The target is a DUF4145 domain-containing protein from Gammaproteobacteria. Its binding site is a long, mostly helical surface that mixes aliphatic, aromatic and charged side chains.

Target sequence: MAVYFFFFYSLGSELQLKTYSVIEHALRIKANRQDLMLRQLLVLANHKNWLKDSGFRHIEEPDSENSYCASLVKTLPQLRNESAHGVPPLVWDCIGHIEKCADLVNQLFPRPRKAH

The starting design is a two-helix minibinder of 65 residues: DDDEEFANELADLFEELAEILRKAVKVFKKAKKKKSAKSAMKALMPHLPKILKILEKIEELLSKS

A model of the two together, with the target as the first chain:
């Protein structure tokens, strides 16, 4: 039991690190700015309207002011810092973060329409 | 082009990862409720290699850019 539990905590930590690395990397590519930090990249993304609340599957009631996307400027860097200093999440707590990551990347680099 | 292909592949890997994790969680919870925590962990083990392989692919993509 304890060995399996420890293993899943290690996996949760890895999943979280990959998620934030991908988000930051995708934003740098989209912005063509390797010199910017995550907070600066999110400010730019909001200014350029690259992200919409409606593009995130976990947002049930997206609003026209993109309040969730605006909140990411503060919440994403905070969550990244917590993952580096806090207790790692269990693997099933990471699924939402992974889905948010996919949603974010797909908004930065939209797929062709014929994907049906 | 190369940036779009990179981003699309990355998003596909994350989608596949989320799908595998959701299946694994479902199997784990069902087995824990009906049998035991030990059985639940055994039911989860076949999913772990797939998860690790996807994580390796994500790392490879990140290192190329």
């Amino acid at each position: 039991m304890a060995v399996y539990f420890f293993f899943f905590y290690s996996l949760g930590s890895e999943l979280q690190l990959k998620t934030y690395s991908v988000i930051e990397h995708a934003l740098r590519i989209k912005a063509n700015r390797q010199d910017l930090m995550l907070r600066q990249l999110l400010v730019l993304a909001n200014h350029k309207n690259w992200l919409k609340d409606s593009g995130f599957r976990h947002i049930e009631e997206p609003d026209s002011e993109n309040s969730y996307c605006a909140s990411l400027v503060k919440t994403l860097p905070q969550l990244r810092n917590e993952s580096a200093h806090g207790v790692p999440p269990l693997v099933w707590d990471c699924i939402g973060h992974i889905e948010k990551c996919a949603d974010l990347v797909n908004q930065l680099f939209p797929r062709p329409r014929k994907a049906h | 082009d190369d940036d779009e292909e990179f981003a699309n592949e990355l998003a596909d890997l994350f989608e596949e990862l989320a799908e595998i994790l959701r299946k694994a969680v479902k199997v784990f919870k069902k087995a824990k409720k009906k049998k035991s925590a030990k059985s639940a962990m055994k039911a989860l083990m076949p999913h772990l290699p797939k998860i690790l392989k996807i994580l390796e692919k994500i790392e490879e993509l990140l290192s190329k850019s």

All structures and binding changes here come from computational modelling, not from measurement. Each variant is made from the baseline, the best design so far, and compared with it. Replacements are always in the binder, and the residues they contact belong to the target.

In R22K/L55E, the original R22 on the first helix lies against target I95 and forms a salt bridge with E99, while L55 on the second helix touches target L15. The predicted outcome is no change in affinity, so the starting design remains the baseline. K22 keeps both interactions, and E55 still reaches L15 while adding K18. Each also sits near a like charge, target R57 and E14 respectively, so gains and costs may cancel.

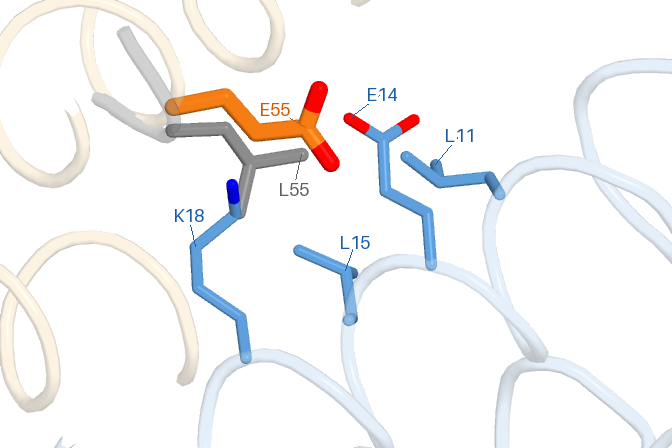
L55E is shown beside target L11, E14, L15 and K18, with the old side chain gray, the new one orange and target residues blue. Only one of the repeated predictions is pictured each time, with dashes for its possible hydrogen bonds; the description keeps to bonds found in a majority of the models.

A11L/L55T replaces an alanine resting against target V105 and the leucine touching target L15. The binder is expected to show a large loss in affinity relative to the baseline. The new leucine contacts target A102, V105, N106 and R111, and binder N8 loses its hold on R111. T55 trades L15 for K18. Crowding at position 11 is a plausible cause, although the threonine may contribute.

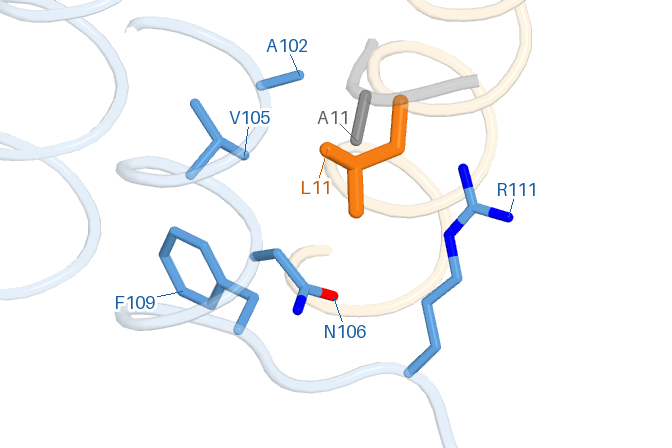
A11L is shown with target A102, V105, N106 and R111.

L62S changes a leucine that lies against target V22 and H25. With it in place, modelled binding is weaker than for the baseline. Serine only grazes K18, V22 and H25, and is probably too short to cover this patch.

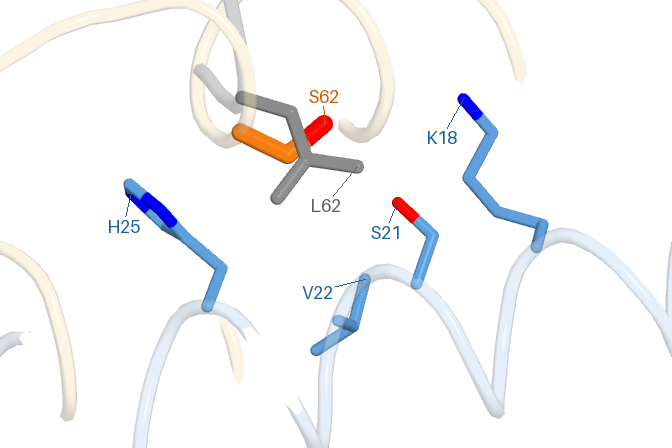
L62S is shown with target K18, S21, V22 and H25.

L21W/F28Y alters a leucine between target L15 and I95 and a phenylalanine against target W92. Versus the baseline, this variant is predicted to bind worse. W21 adds contacts with F7, F8, G12 and C94, Y28 leaves W92 for Y4 and F8, and binder M41 loses target Y4. The extra bulk may disturb the fit at this aromatic end of the site, despite the added contacts.

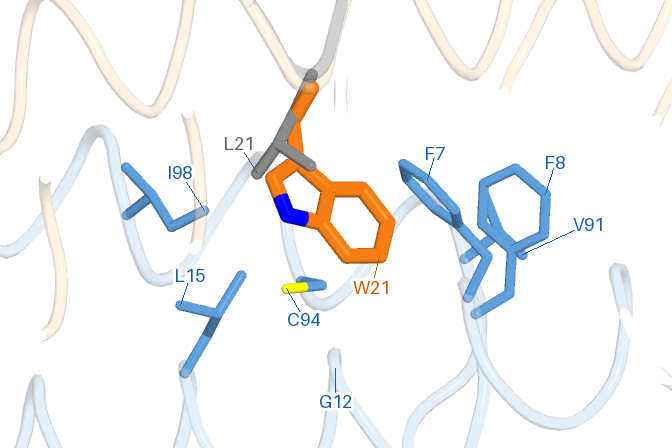
L21W is shown with target F7, F8, G12, L15 and C94.

The binder is next changed by D1N/F14L. D1 has no lasting target contact, while F14 sits among target T19, V22, I98 and C101. What follows is a predicted enhancement of binding, and the variant becomes the baseline. L14 keeps I98 and C101, gives up T19 and V22, and gains A102. Since N1 also stays clear of the target, the likelier explanation is that an aliphatic chain fits this hydrophobic pocket more easily than a rigid ring, though neither replacement is tested alone.

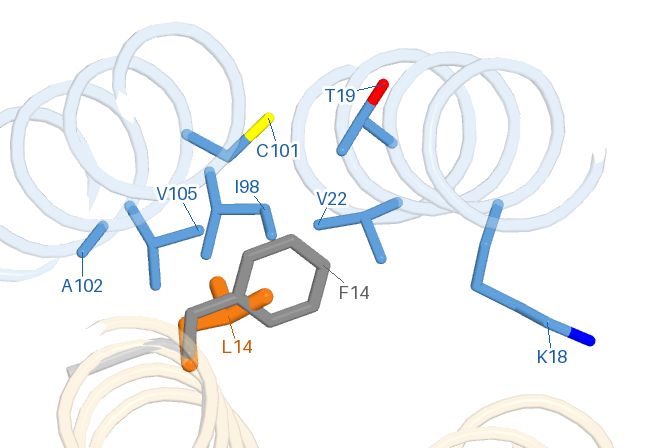
F14L is shown with target T19, V22, I98, C101 and A102.

V25R replaces a valine that touches target W92. Computed binding is enhanced, and R25 joins the baseline. The arginine reaches both W92 and I95, and binder A24 and L44 now meet W92 as well. No salt bridge appears, so the benefit probably comes from the long side chain lying across these hydrophobic residues.

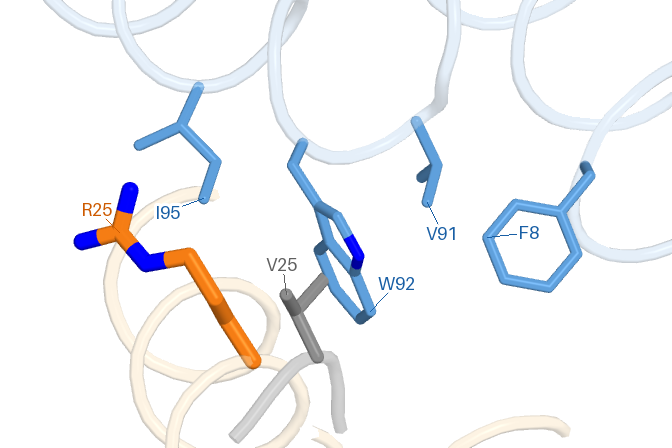
V25R is shown with target F8, V91, W92 and I95.

A7Y/A18L/E59F/S65N spans both helices. In the baseline, A7 touches target F109, A18 skims target I95, I98 and E99, E59 forms a salt bridge with target K18, and S65 hydrogen-bonds to target H25. The predicted outcome is a loss of affinity. Y7 adds A26, I29 and V105, with a hydrogen bond to the A26 backbone, and L18 settles against its neighbours. However, F59 meets E14 and K18 without a salt bridge, and N65 lets go of H25. These polar losses may outweigh the added packing.

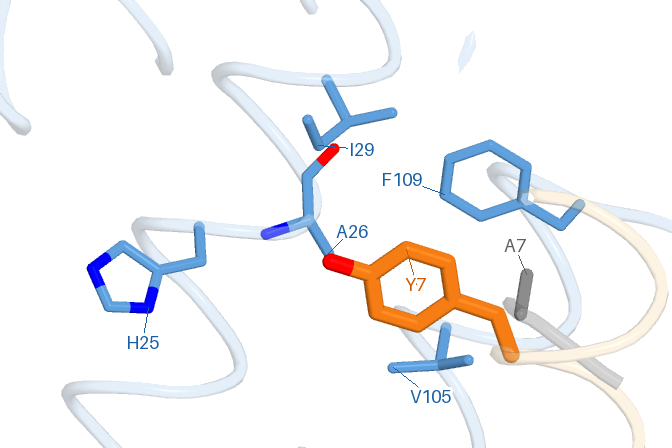
A7Y is shown with target A26, I29, V105 and F109.

A7M/L14M/L52H/L62M changes the alanine beside target F109 and the leucine against target I98, C101 and A102. It also replaces L52, which brushes target F6, and L62, which covers target S21, V22 and H25. The binder is expected to gain affinity over the baseline, and all four replacements are carried forward. M7 adds H25 and A26, M14 adds V22, M62 keeps the leucine's partners, and H52 remains peripheral. Flexible methionines plausibly fill space at positions 7 and 14 without a ring's rigidity, but no single replacement can be credited.

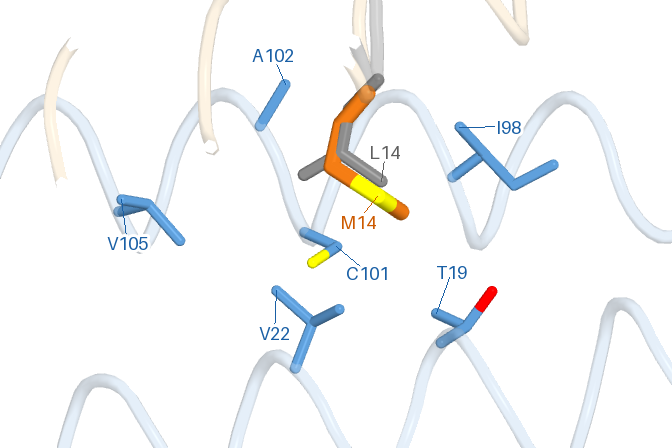
L14M is shown with target V22, I98, C101 and A102.

R22Q/I58F replaces the arginine paired with target E99 and an isoleucine against target K18. With these in place, predicted binding is much weaker than for the baseline. Q22 keeps I95 but offers E99 only a hydrogen bond. F58 extends to target V22, which binder M14 no longer reaches, and binder L21 loses target L15. Both the missing charge pair and the intruding ring could be responsible.

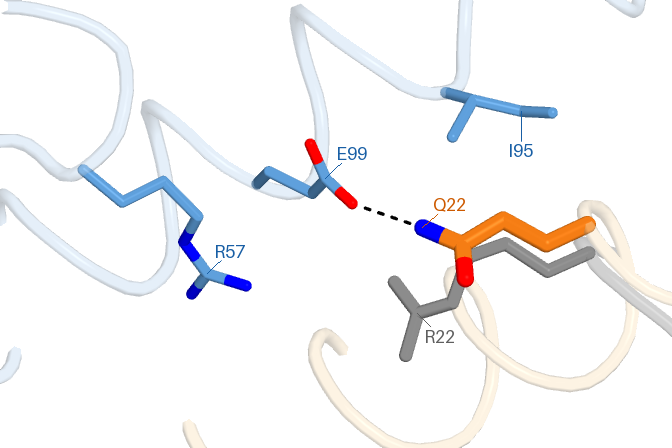
R22Q is shown with target R57, I95 and E99.

In K42A/I51V, the lysine has no persistent partner on the target and the isoleucine touches target L11. The variant is computed to bind about as well as the baseline and is not adopted. A42 remains off the interface and V51 still reaches L11, so a slightly smaller hydrophobic residue appears sufficient there.

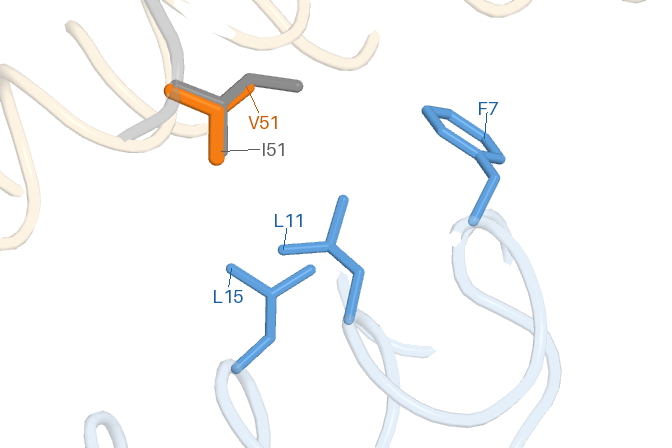
I51V is shown with target F7, L11 and L15.

N8S/D12E/L17I/A24F runs along the first helix. N8 hydrogen-bonds with target F109 and R111, D12 pairs with target R111, L17 touches target L15 and I98, and A24 meets target W92. The modelled effect on binding is impairment. E12 keeps the salt bridge and F24 stays on W92, but S8 loses the hydrogen bonds and I17 loses I98. The looser hold on the target loop and thinner central packing are both likely costs.

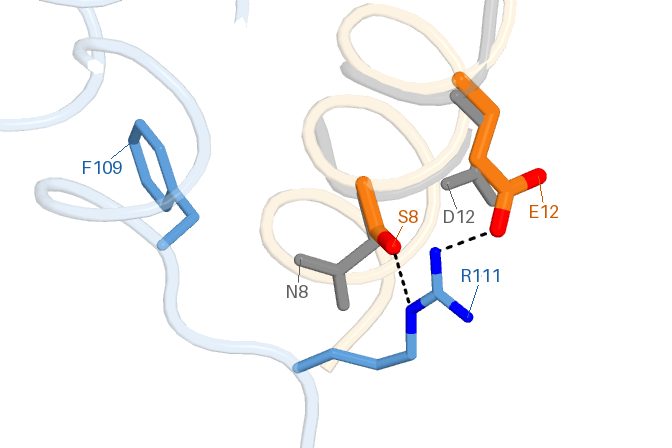
N8S and D12E are shown with target F109 and R111.

L10V/R25E/F28W/M62Q replaces L10 against target V22, R25 across target W92 and I95, F28 against target F8 and W92, and M62 over target S21, V22 and H25. Predicted binding is preserved, and the baseline stands. V10 and E25 keep their predecessors' partners, while W28 retains only W92. Q62 hydrogen-bonds to K18, S21 and H25, perhaps making up for lost packing. The tolerated charge reversal suggests that reach matters more than charge at position 25, although the other replacements could mask a cost.

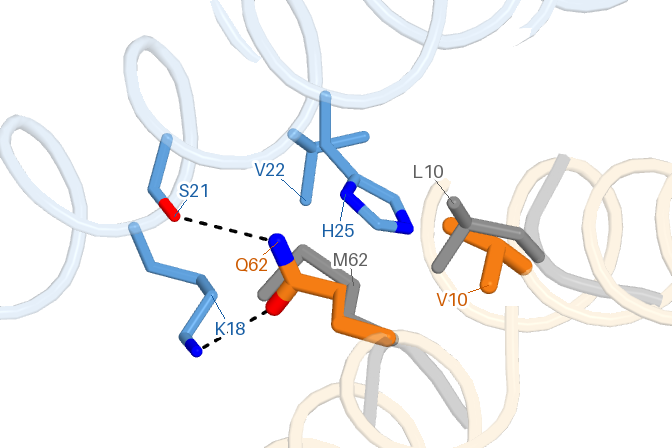
M62Q and L10V are shown with target K18, S21, V22 and H25.

L10W changes only the leucine that rests against target V22. The predicted outcome is a large loss of affinity. W10 touches V22 and H25, but binder M7 loses H25 and binder M14 loses V22. Given that valine seems tolerated here, the bulky indole probably displaces neighbours that were already well seated.

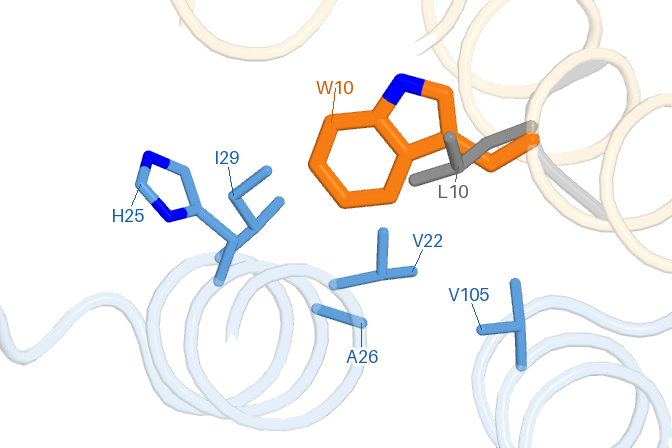
L10W is shown with target V22, H25, A26, I29 and V105.

N8Q lengthens the amide residue that hydrogen-bonds with target F109 and R111. The binder is expected to show parity with the baseline, which is retained. Q8 keeps those bonds and adds a bond to the backbone of target P110. Either amide seems able to hold this loop, and the extra bond brings no evident benefit.

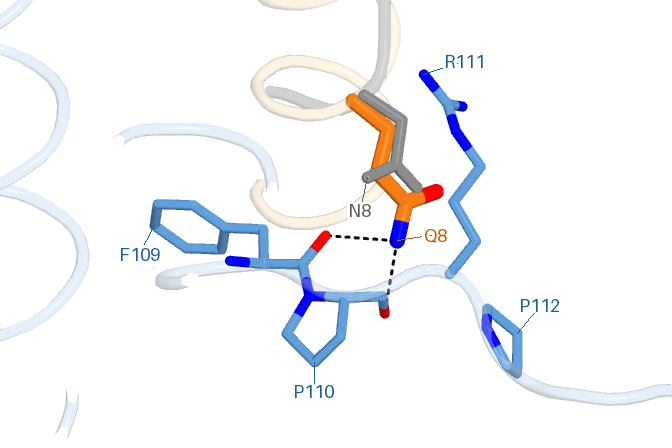
N8Q is shown with target F109, P110, R111 and P112.

In A11L/E15W/R22V/L44M, the original A11 touches target V105, E15 and R22 form salt bridges with target R57 and E99 respectively, and L44 lies against target F7 and W92. With these replacements, modelled binding is far weaker than for the baseline. W15 rests against R57 and A102 and V22 against I95, with neither salt bridge surviving, and M44 loses F7. The leucine at position 11 again extends to A102, N106 and R111, while binder N8 loses its bond to target F109. This echoes the earlier A11L variant and suggests crowding, though the lost charge pairs may matter as much.

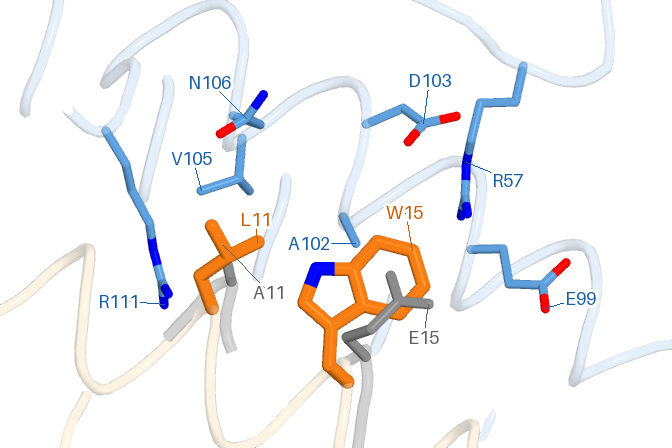
A11L and E15W are shown with target R57, A102, V105, N106 and R111.

E4I replaces a glutamate that only brushes target F109. The variant is predicted to bind about equally well, leaving the baseline unchanged. Isoleucine makes the same marginal contact, so this position probably lies too far out for a hydrophobic side chain to help.

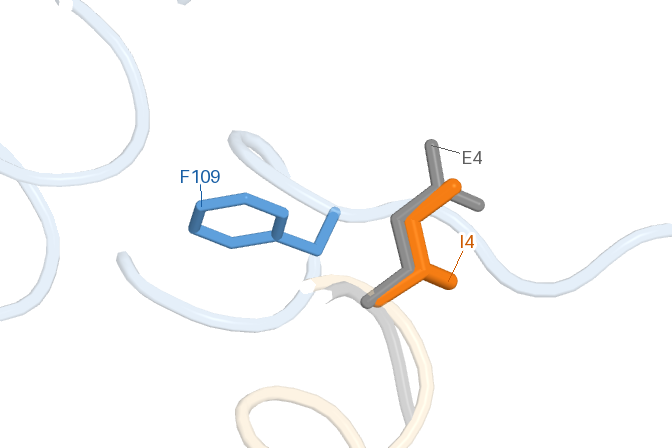
E4I is shown with target F109.

E15Q/R25S/L48I/S65N changes the glutamate paired with target R57, the arginine across target W92 and I95, a leucine against target F7, and the serine bonded to target H25. The computed consequence is impaired binding. Q15 reduces the salt bridge to a hydrogen bond, S25 falls short of I95, and N65 loses the bond to H25, while I48 keeps F7. Several weakened interactions probably add up.

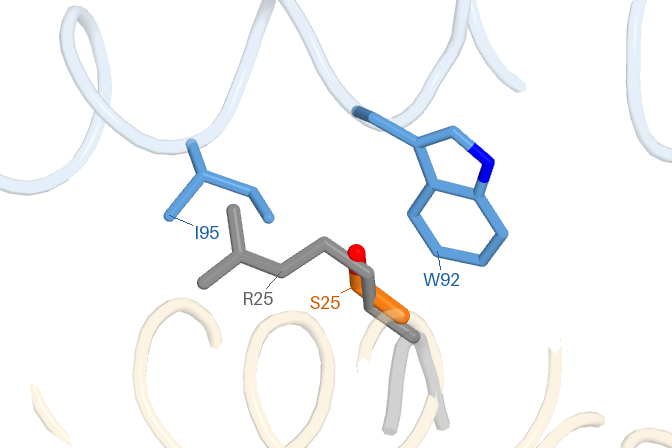
R25S is shown with target W92 and I95.

A24V/I51N replaces the alanine beside target W92 and the isoleucine against target L11. Predicted binding is diminished. V24 still touches W92, but N51 makes no stable contact, and binder L44 shifts from target F7 and W92 to F8. Unlike valine, a polar residue at position 51 seems unable to cover L11, although added bulk at position 24 may also unsettle the packing.

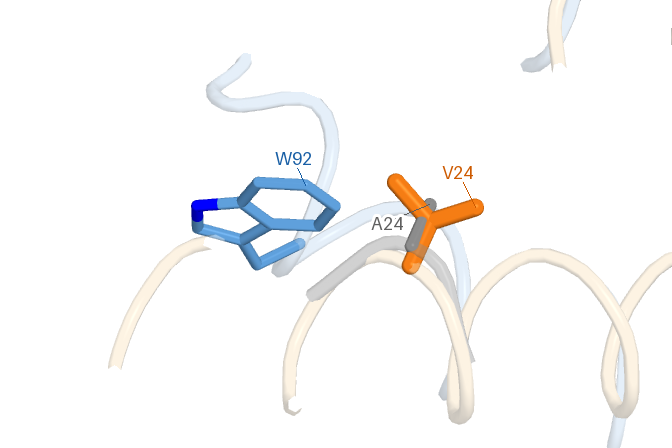
A24V is shown with target W92.

The best design overall is the baseline established by A7M/L14M/L52H/L62M. It differs from the start by D1N/A7M/F14M/V25R/L52H/L62M and is predicted to bind far better, with a confidently modelled interface.

Final sequence: NDDEEFMNELADLMEELAEILRKARKVFKKAKKKKSAKSAMKALMPHLPKIHKILEKIEELMSKS

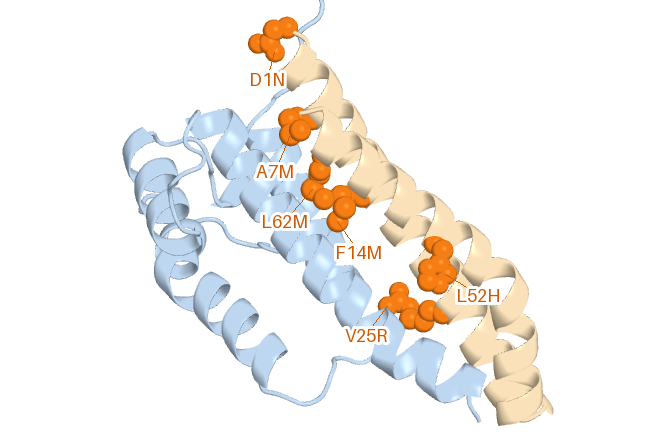
The final complex is shown with the target pale blue, the binder pale orange and the side chains that differ from the start as orange spheres.

The predictions favor a binder that covers the target's hydrophobic stripe with aliphatic, often flexible side chains. At the centre, this means methionine or leucine at binder position 14 against target I98, C101 and A102, supported by methionine at 7, a modest hydrophobic residue at 10, and leucines at 17 and 21. Position 25 is best served by a chain long enough to span target W92 and I95, and position 51 by a hydrophobic residue for target L11. Position 62 needs enough reach to pack or hydrogen-bond around target S21 and H25.

Around that core, the favored designs keep salt bridges from binder D12, E15, R22 and E59 to target R111, R57, E99 and K18 respectively. They also retain an amide at position 8, alanine at 11 and serine at 65. The clearest things to avoid are tryptophan at 10 and serine at 62, each tested alone. Combined replacements also argue, less directly, against extra bulk at 11, 21, 24 or 58, a polar residue at 51, and trading a salt bridge for a neutral contact.